# Designing a minibinder for a Listeria carrier domain-containing protein

The target is a carrier domain-containing protein from Listeria.

Target sequence: METRQKELLYDLLKEFPEYIDEIEKNGINNLNSESVEKIIDILLTAFTNYGLEDDDEPNKYGLEIEDLIDIVNDAD

Starting binder sequence: NTENMTPHEYIKWALPKAKGLLADVQEKLGDPQWERLVKTLIRMLEKMIAAGSDSPSDRRKVERWLAFATAEFEIALAAQ

Backbone model:
């Protein structure tokens, strides 16, 4: 996970410091299943609210969020 | 009873489910935000099917997006 990607993820998680703490302690690939599901819900909410254009294509922010979803999805 | 499906079988099964959800969103909510989300999911499914995807990662992505869209639709509908 690149520095820019980590900064965006932590900004989106800023109201949920428990997930930031878990990532810092255990690493992104060692999140528990409940945390993975909650983080993906947060990311999908942001994607839905801010990541889509009128033509139903992702904007730049949406593409960045989609990449984060893939990283967390692959963490299992 | 999707547990025994291959990823490819699941992805093909999910496409009509997503299309059904789109119809429900259009009929019952009329909300462009949810309509755009579900259309994005449908395009993703169509690309995966065209590529012949049999990836467990792609299946898990579809599962999560479909579950999210379905749950948010039910919440939005109940809030009307």
């Amino acid at each position: 996970m690149e520095t820019r990607q980590k900064e965006l993820l932590y900004d989106l998680l800023k109201e949920f410091p428990e997930y930031i703490d878990e990532i810092e302690k255990n690493g992104i690939n060692n999140l528990n299943s409940e945390s993975v599901e909650k983080i993906i819900d947060i990311l999908l909410t942001a994607f839905t609210n801010y990541g889509l254009e009128d033509d139903d294509e992702p904007n730049k922010y949406g593409l960045e969020i989609e990449d984060l979803i893939d990283i967390v999805n692959d963490a299992d | 009873n999707t547990e025994n499906m291959t990823p490819h079988e699941y992805i093909k099964w999910a496409l009509p489910k997503a299309k059904g959800l789109l119809a429900d969103v259009q009929e019952k909510l009329g909300d462009p935000q949810w309509e755009r989300l579900v259309k994005t999911l449908i395009r993703m499914l169509e690309k995966m099917i065209a590529a012949g995807s049999d990836s467990p990662s792609d299946r898990r992505k579809v599962e999560r997006w479909l579950a999210f869209a379905t749950a948010e639709f039910e919440i939005a509908l109940a809030a009307q």

Every structure and every shift in binding described here comes from computation, not measurement.

## Design 1: R43D/R64F

Following R43D/R64F, how does the binder compare with the baseline, meaning the best design so far, here the starting sequence?

Result: It is predicted to bind far worse. In the baseline, binder Arg43 on helix 2 forms a salt bridge with target Glu57, and binder Arg64 on helix 3 forms one with target Glu37. The variant cannot be placed reliably, so its contacts are unknown. Losing positive charge against an acidic surface is a likely cause, though neither edit can be singled out.

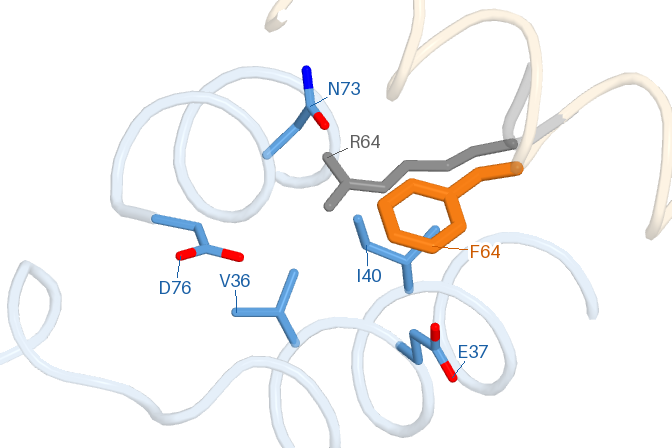
R64F near target Glu37, Ile40 and Asn73, with the old side chain gray, the new one orange and target residues blue. Only one of the repeated predictions is pictured each time, with dashes for its possible hydrogen bonds; some don't hold up in repeat predictions, and the text doesn't count them.

## Design 2: A71R

Does A71R do anything to binding at all?

Result: Yes, it strengthens predicted binding. Binder Ala71, on helix 3, has no lasting contact with the target, whereas the longer arginine forms a salt bridge with target Asp41. The backbone of binder Lys61 also gains a hydrogen bond to target Asn73. The added charge pair plausibly explains the gain, and A71R joins the baseline.

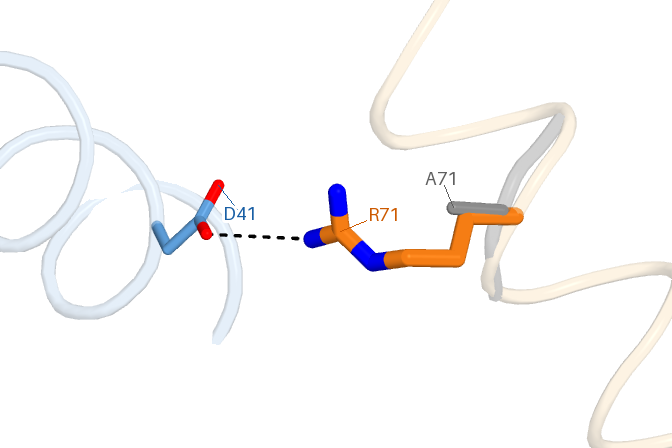
A71R beside target Asp41.

## Design 3: R36H/R60N

Does R36H/R60N give this binder better affinity than the baseline has?

Result: No, much poorer predicted affinity. At binder position 36, histidine still rests against the target loop at Leu52, Glu53 and Asp56, but lacks arginine's salt bridge to Asp54. Binder Arg60 pairs with target Asp74 and hydrogen-bonds to the backbone of target Asn73, while asparagine only grazes Asn73. Binder Arg64 also loses its bridge to target Glu37. Both edits shorten a side chain and remove charge, so either may be responsible.

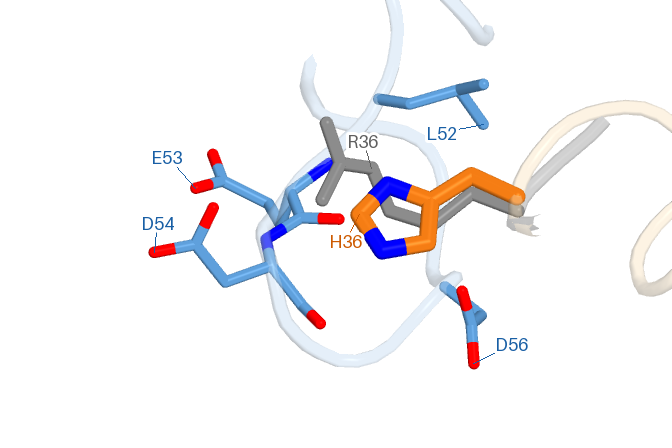
R36H with target Leu52, Glu53, Asp54 and Asp56.

## Design 4: R64L

Is binding to the target worse or better with R64L?

Result: Worse, in the prediction. Binder Arg64 lies against target Ile40, pairs with target Glu37 and Asp76, and hydrogen-bonds to target Asn73. Leucine touches Ile40 and Glu37, but its hydrocarbon side chain can make none of those polar bonds. This suggests that the position needs a charged tip as well as a nonpolar stem.

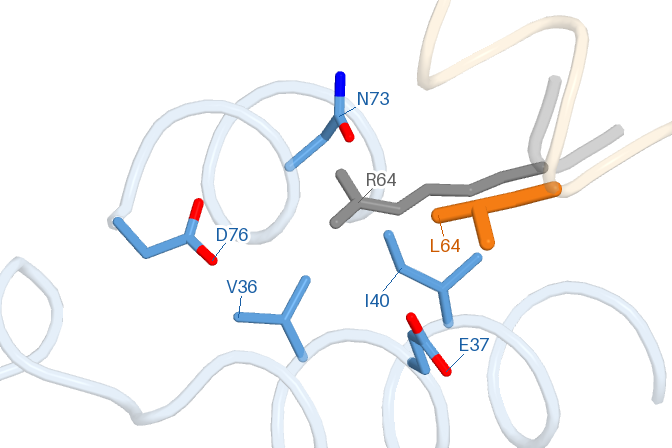
R64L among target Glu37, Ile40, Asn73 and Asp76.

## Design 5: W34Q

Should we consider the W34Q variant a downgrade from the baseline?

Result: No, it is a predicted upgrade. Binder Trp34, on helix 2, leans on target Thr48, while glutamine finds no consistent partner. Other contacts disappear too, including the salt bridge from binder Arg60 to target Asp74, so the contacts do not explain the improvement. W34Q is carried forward with A71R.

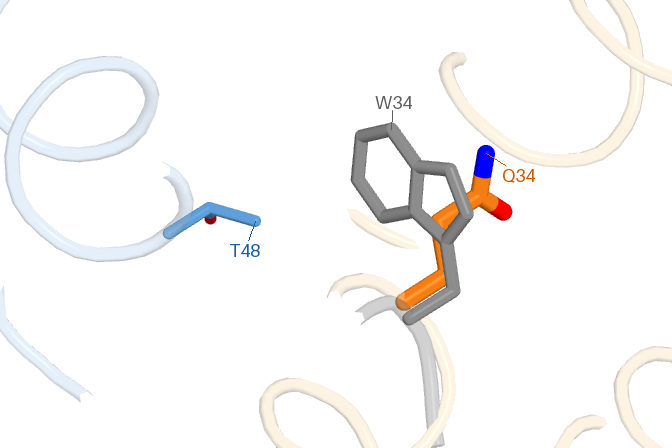
W34Q next to target Thr48.

## Design 6: F68L

With F68L in place, how does binding compare with the baseline's?

Result: The two are expected to bind comparably. Binder Phe68, on helix 3, covers Asp41, Leu44 and Thr45 of a target helix. Leucine keeps Asp41 and Leu44 but gives up Thr45, amid mixed gains and losses elsewhere. A smaller hydrophobic side chain seems adequate, but the baseline keeps phenylalanine.

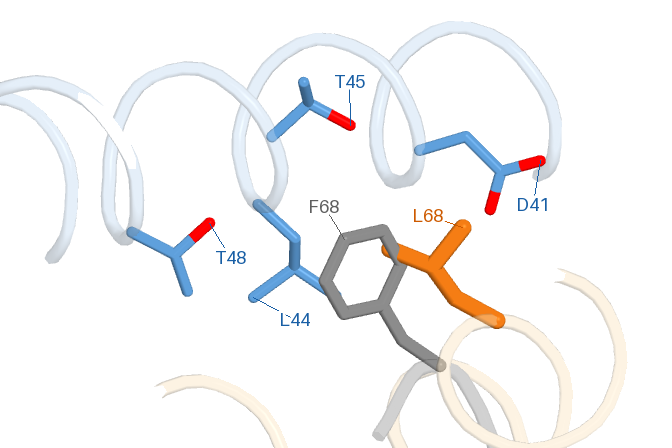
F68L with target Asp41, Leu44, Thr45 and Thr48.

## Design 7: R64Y

Does R64Y have any effect on binding?

Result: Yes, it greatly weakens computed binding. Tyrosine lies against target Glu37, Ile40 and Asn73 and hydrogen-bonds to Asp76, but arginine's salt bridges to Glu37 and Asp76 are gone. Binder Arg60 and Lys61 also lose hydrogen bonds with target Asn73. A neutral ring apparently cannot stand in for the charge, and its bulk may disturb its neighbours.

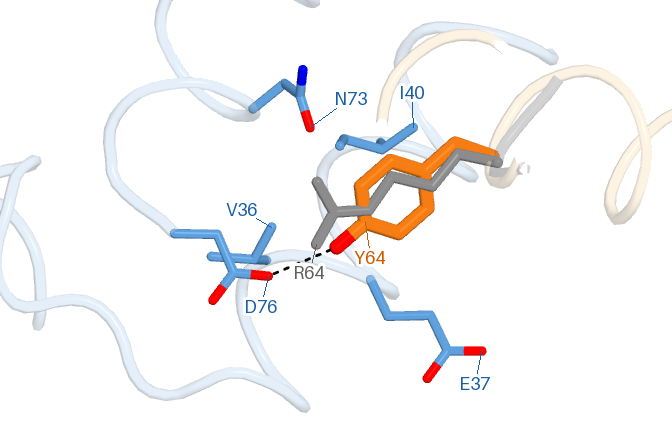
R64Y surrounded by target Glu37, Ile40, Asn73 and Asp76.

## Design 8: L37Q/R43K

Does L37Q/R43K raise affinity above the baseline's?

Result: No, the modelled affinity is poorer. Binder Leu37, on helix 2, sits against target Phe47 and Thr48, and glutamine retains only Thr48. At binder position 43, lysine preserves the salt bridge to target Glu57 but loses arginine's hydrogen bond to the backbone of target Asp56. Either loss could matter, and this design cannot separate them.

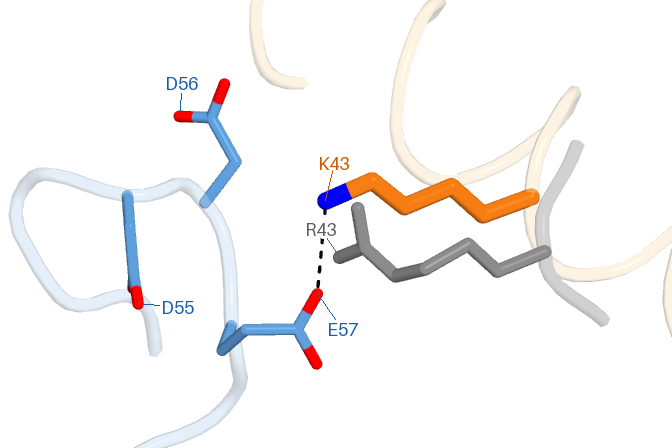
R43K beside target Asp55, Asp56 and Glu57.

## Design 9: L37E

Is binding better or worse with L37E?

Result: Far worse, by prediction. Unlike binder Leu37, glutamate touches target Thr48 without reaching Phe47. The salt bridge from binder Arg64 to target Glu37 is also lost. A carboxylate is probably costly here, since it is hard to strip of water and brings negative charge toward an already acidic target.

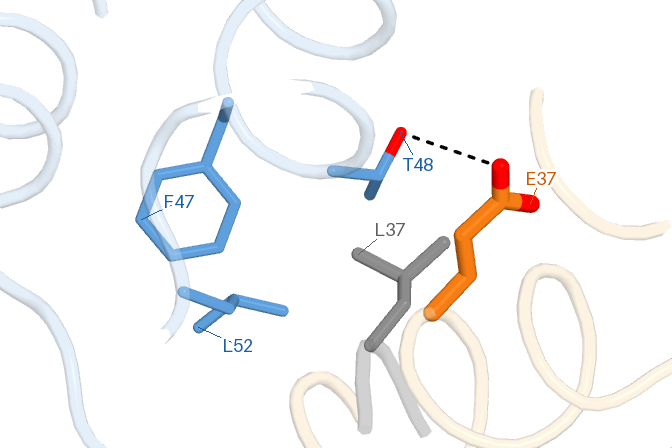
L37E near target Phe47, Thr48 and Leu52.

## Design 10: R64K/W65I

Would R64K/W65I count as a step down from the baseline?

Result: No, it is predicted to be essentially a lateral move. At binder position 64, lysine keeps the contacts with target Ile40, Asn73 and Asp76, though not the bridge to Glu37. At binder position 65, isoleucine still meets target Leu44 but loses tryptophan's contact with Phe47. One site stays positive and the other hydrophobic, which may be why the pair is tolerated. Neither edit is kept.

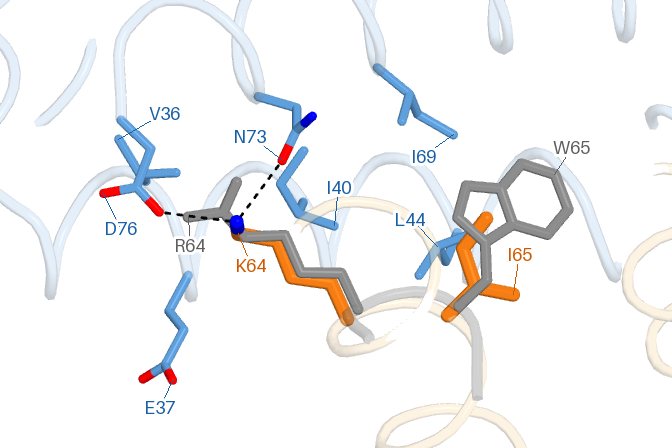
R64K/W65I with target Glu37, Ile40, Leu44, Asn73 and Asp76.

## Design 11: L37T

Following L37T, how does the binder stand against the baseline?

Result: It is expected to bind much worse. Threonine hydrogen-bonds to target Thr48, but leucine's nonpolar contact with target Phe47 is missing. Glutamine and glutamate at this binder position lack the same contact, which suggests that covering the aromatic ring is worth more than a new polar bond.

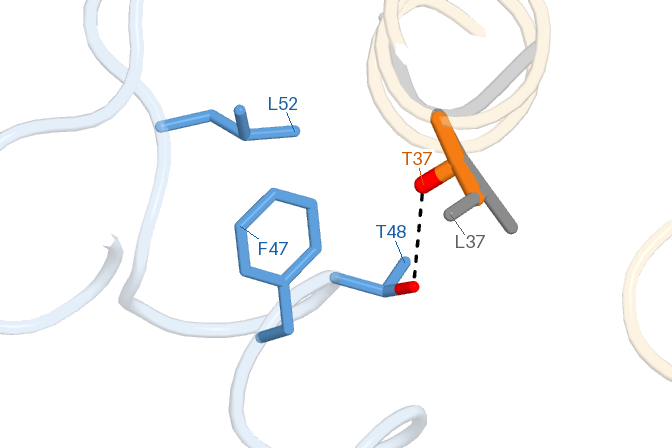
L37T alongside target Phe47, Thr48 and Leu52.

## Design 12: M44H

Does M44H change binding at all?

Result: Not really, it is predicted to be neutral. Binder Met44, on helix 2, makes no persistent target contact, while histidine hydrogen-bonds to target Glu66. Such a bond may merely replace those that both groups would make with water. The baseline retains methionine.

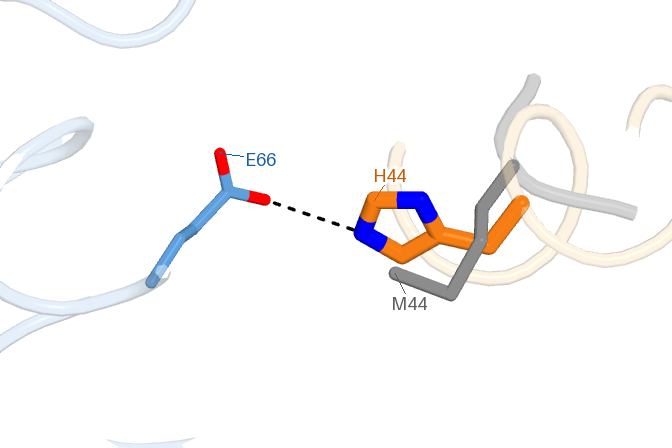
M44H next to target Glu66.

## Design 13: K61H/R64T

Does K61H/R64T give better affinity than the baseline has?

Result: No, far poorer computed affinity. In the baseline, binder Lys61 pairs with target Asp70, and binder Arg64 with target Glu37 and Asp76. No dependable bound arrangement emerges for the variant, so there are no new contacts to read. Stripping positive charge from this face of helix 3 is a reasonable explanation, with each edit's share unknown.

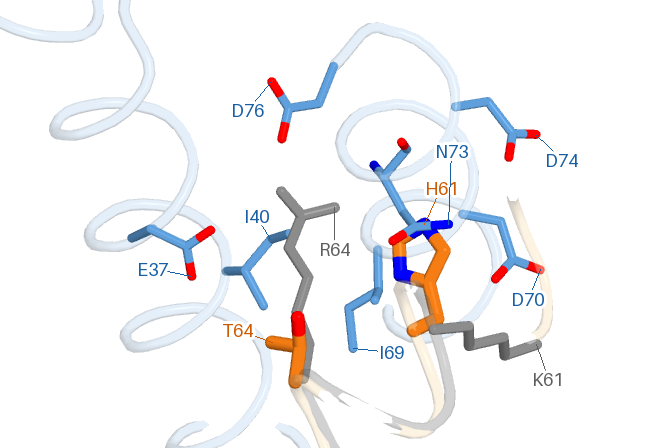
K61H/R64T laid onto the baseline's pose, near target Glu37, Asp70, Asn73 and Asp76.

## Design 14: R60K

Is binding worse or better with R60K?

Result: Neither; predicted binding is about unchanged. Like binder Arg60, lysine hydrogen-bonds to the backbone of target Asn73, and it adds a salt bridge to target Asp76. Binder Ser57 and Lys61 each give up a hydrogen bond to Asn73, so gains and losses may cancel. Arginine stays in the baseline.

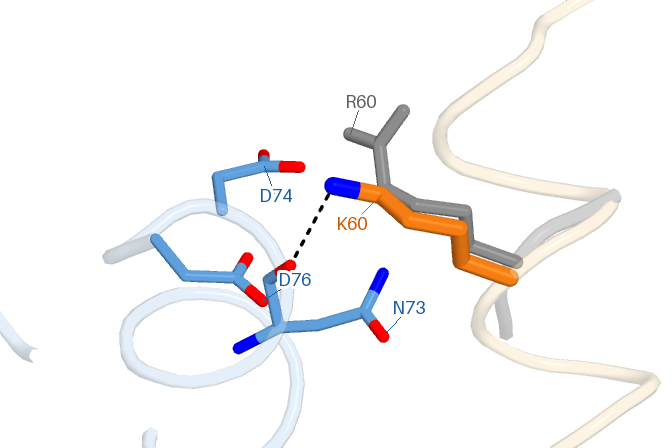
R60K with target Asn73, Asp74 and Asp76.

## Design 15: S57T

Should S57T be regarded as a downgrade from the baseline?

Result: Yes, a predicted downgrade. The side chain of binder Ser57, on helix 3, hydrogen-bonds to target Asn73 and Asp74. Threonine retains only the bond from its own backbone to Asn73. It has a hydroxyl too, but its extra methyl group may keep that hydroxyl from turning toward the target.

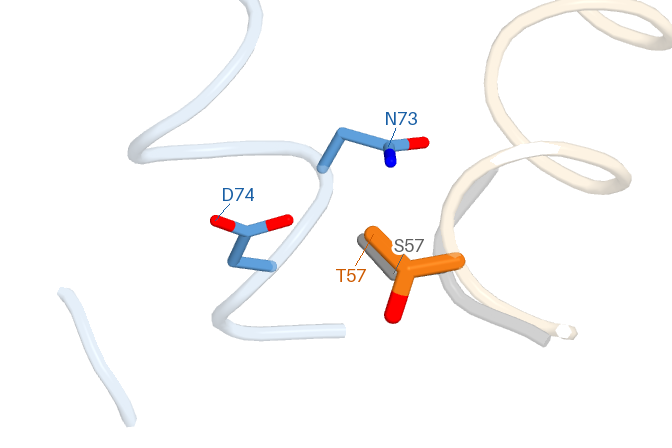
S57T beside target Asn73 and Asp74.

## Design 16: Q33K/T40W

After Q33K/T40W, how does the binder compare with the baseline?

Result: It is predicted to bind better. On helix 2, binder Thr40 touches only target Phe47, whereas tryptophan extends to Pro58 and Glu66 as well and hydrogen-bonds to Glu66. Binder Lys33 rests on target Asn49, replacing glutamine's hydrogen bonds to the backbone of Thr48 and Asn49. Binder Trp65 also gains contact with target Glu66 and Ile69. Broader packing may explain the gain, but the credit belongs to the pair, and both edits are kept.

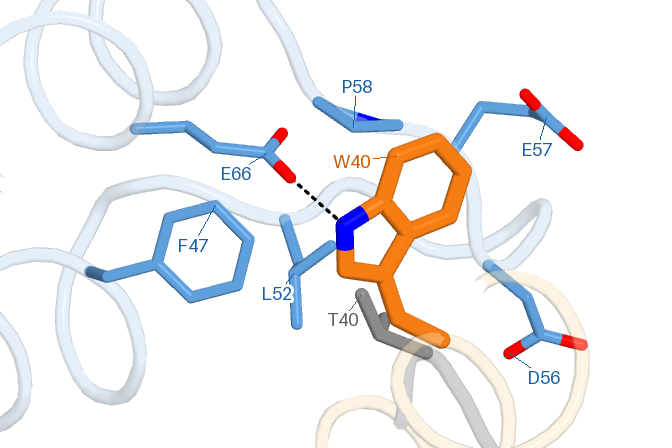
T40W among target Phe47, Pro58 and Glu66.

## The resulting binder: Q33K/W34Q/T40W/A71R

Design 16 is the best overall, and it is predicted to bind far better than the starting sequence.

Final binder sequence: NTENMTPHEYIKWALPKAKGLLADVQEKLGDPKQERLVKWLIRMLEKMIAAGSDSPSDRRKVERWLAFATREFEIALAAQ

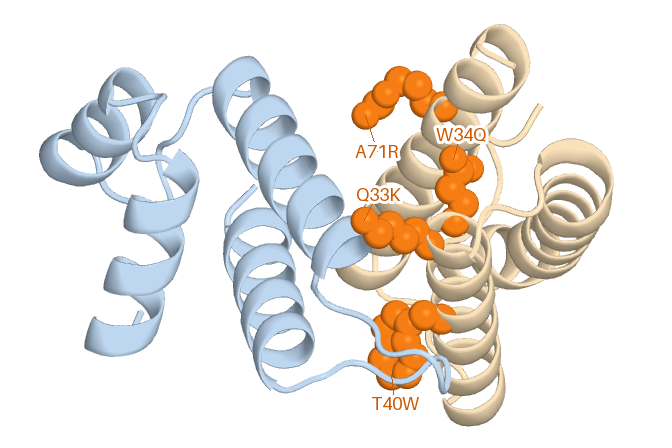
The whole final complex, with the target pale blue, the binder pale orange and the side chains that differ from the start as orange spheres.

## What does this target want from a binder?

The predictions favor a hydrophobic centre bordered by positive charge, presented by binder helices 2 and 3. Binder Leu37, Trp40, Trp65 and Phe68 cover the patch around target Leu44 and Phe47. Position 37 appears to need a nonpolar side chain that reaches Phe47, while positions 65 and 68 tolerate smaller hydrophobic ones in the designs tried.

Around that centre, the predictions favor long, basic side chains: binder Arg36, Lys39 and Arg43 facing the acidic loop from target Asp54 to Glu57, and binder Arg60, Lys61, Arg64 and Arg71 along helix 3. Lysine is acceptable at 60 and, alongside W65I, at 64. They also prefer binder Ser57 to threonine, Gln34 to tryptophan, and Lys33 together with Trp40.

The edits to avoid, by these predictions, are polar or acidic residues at binder position 37, uncharged residues at 64, and combinations that strip away the positive border. A new hydrogen bond alone is no assurance of better predicted binding.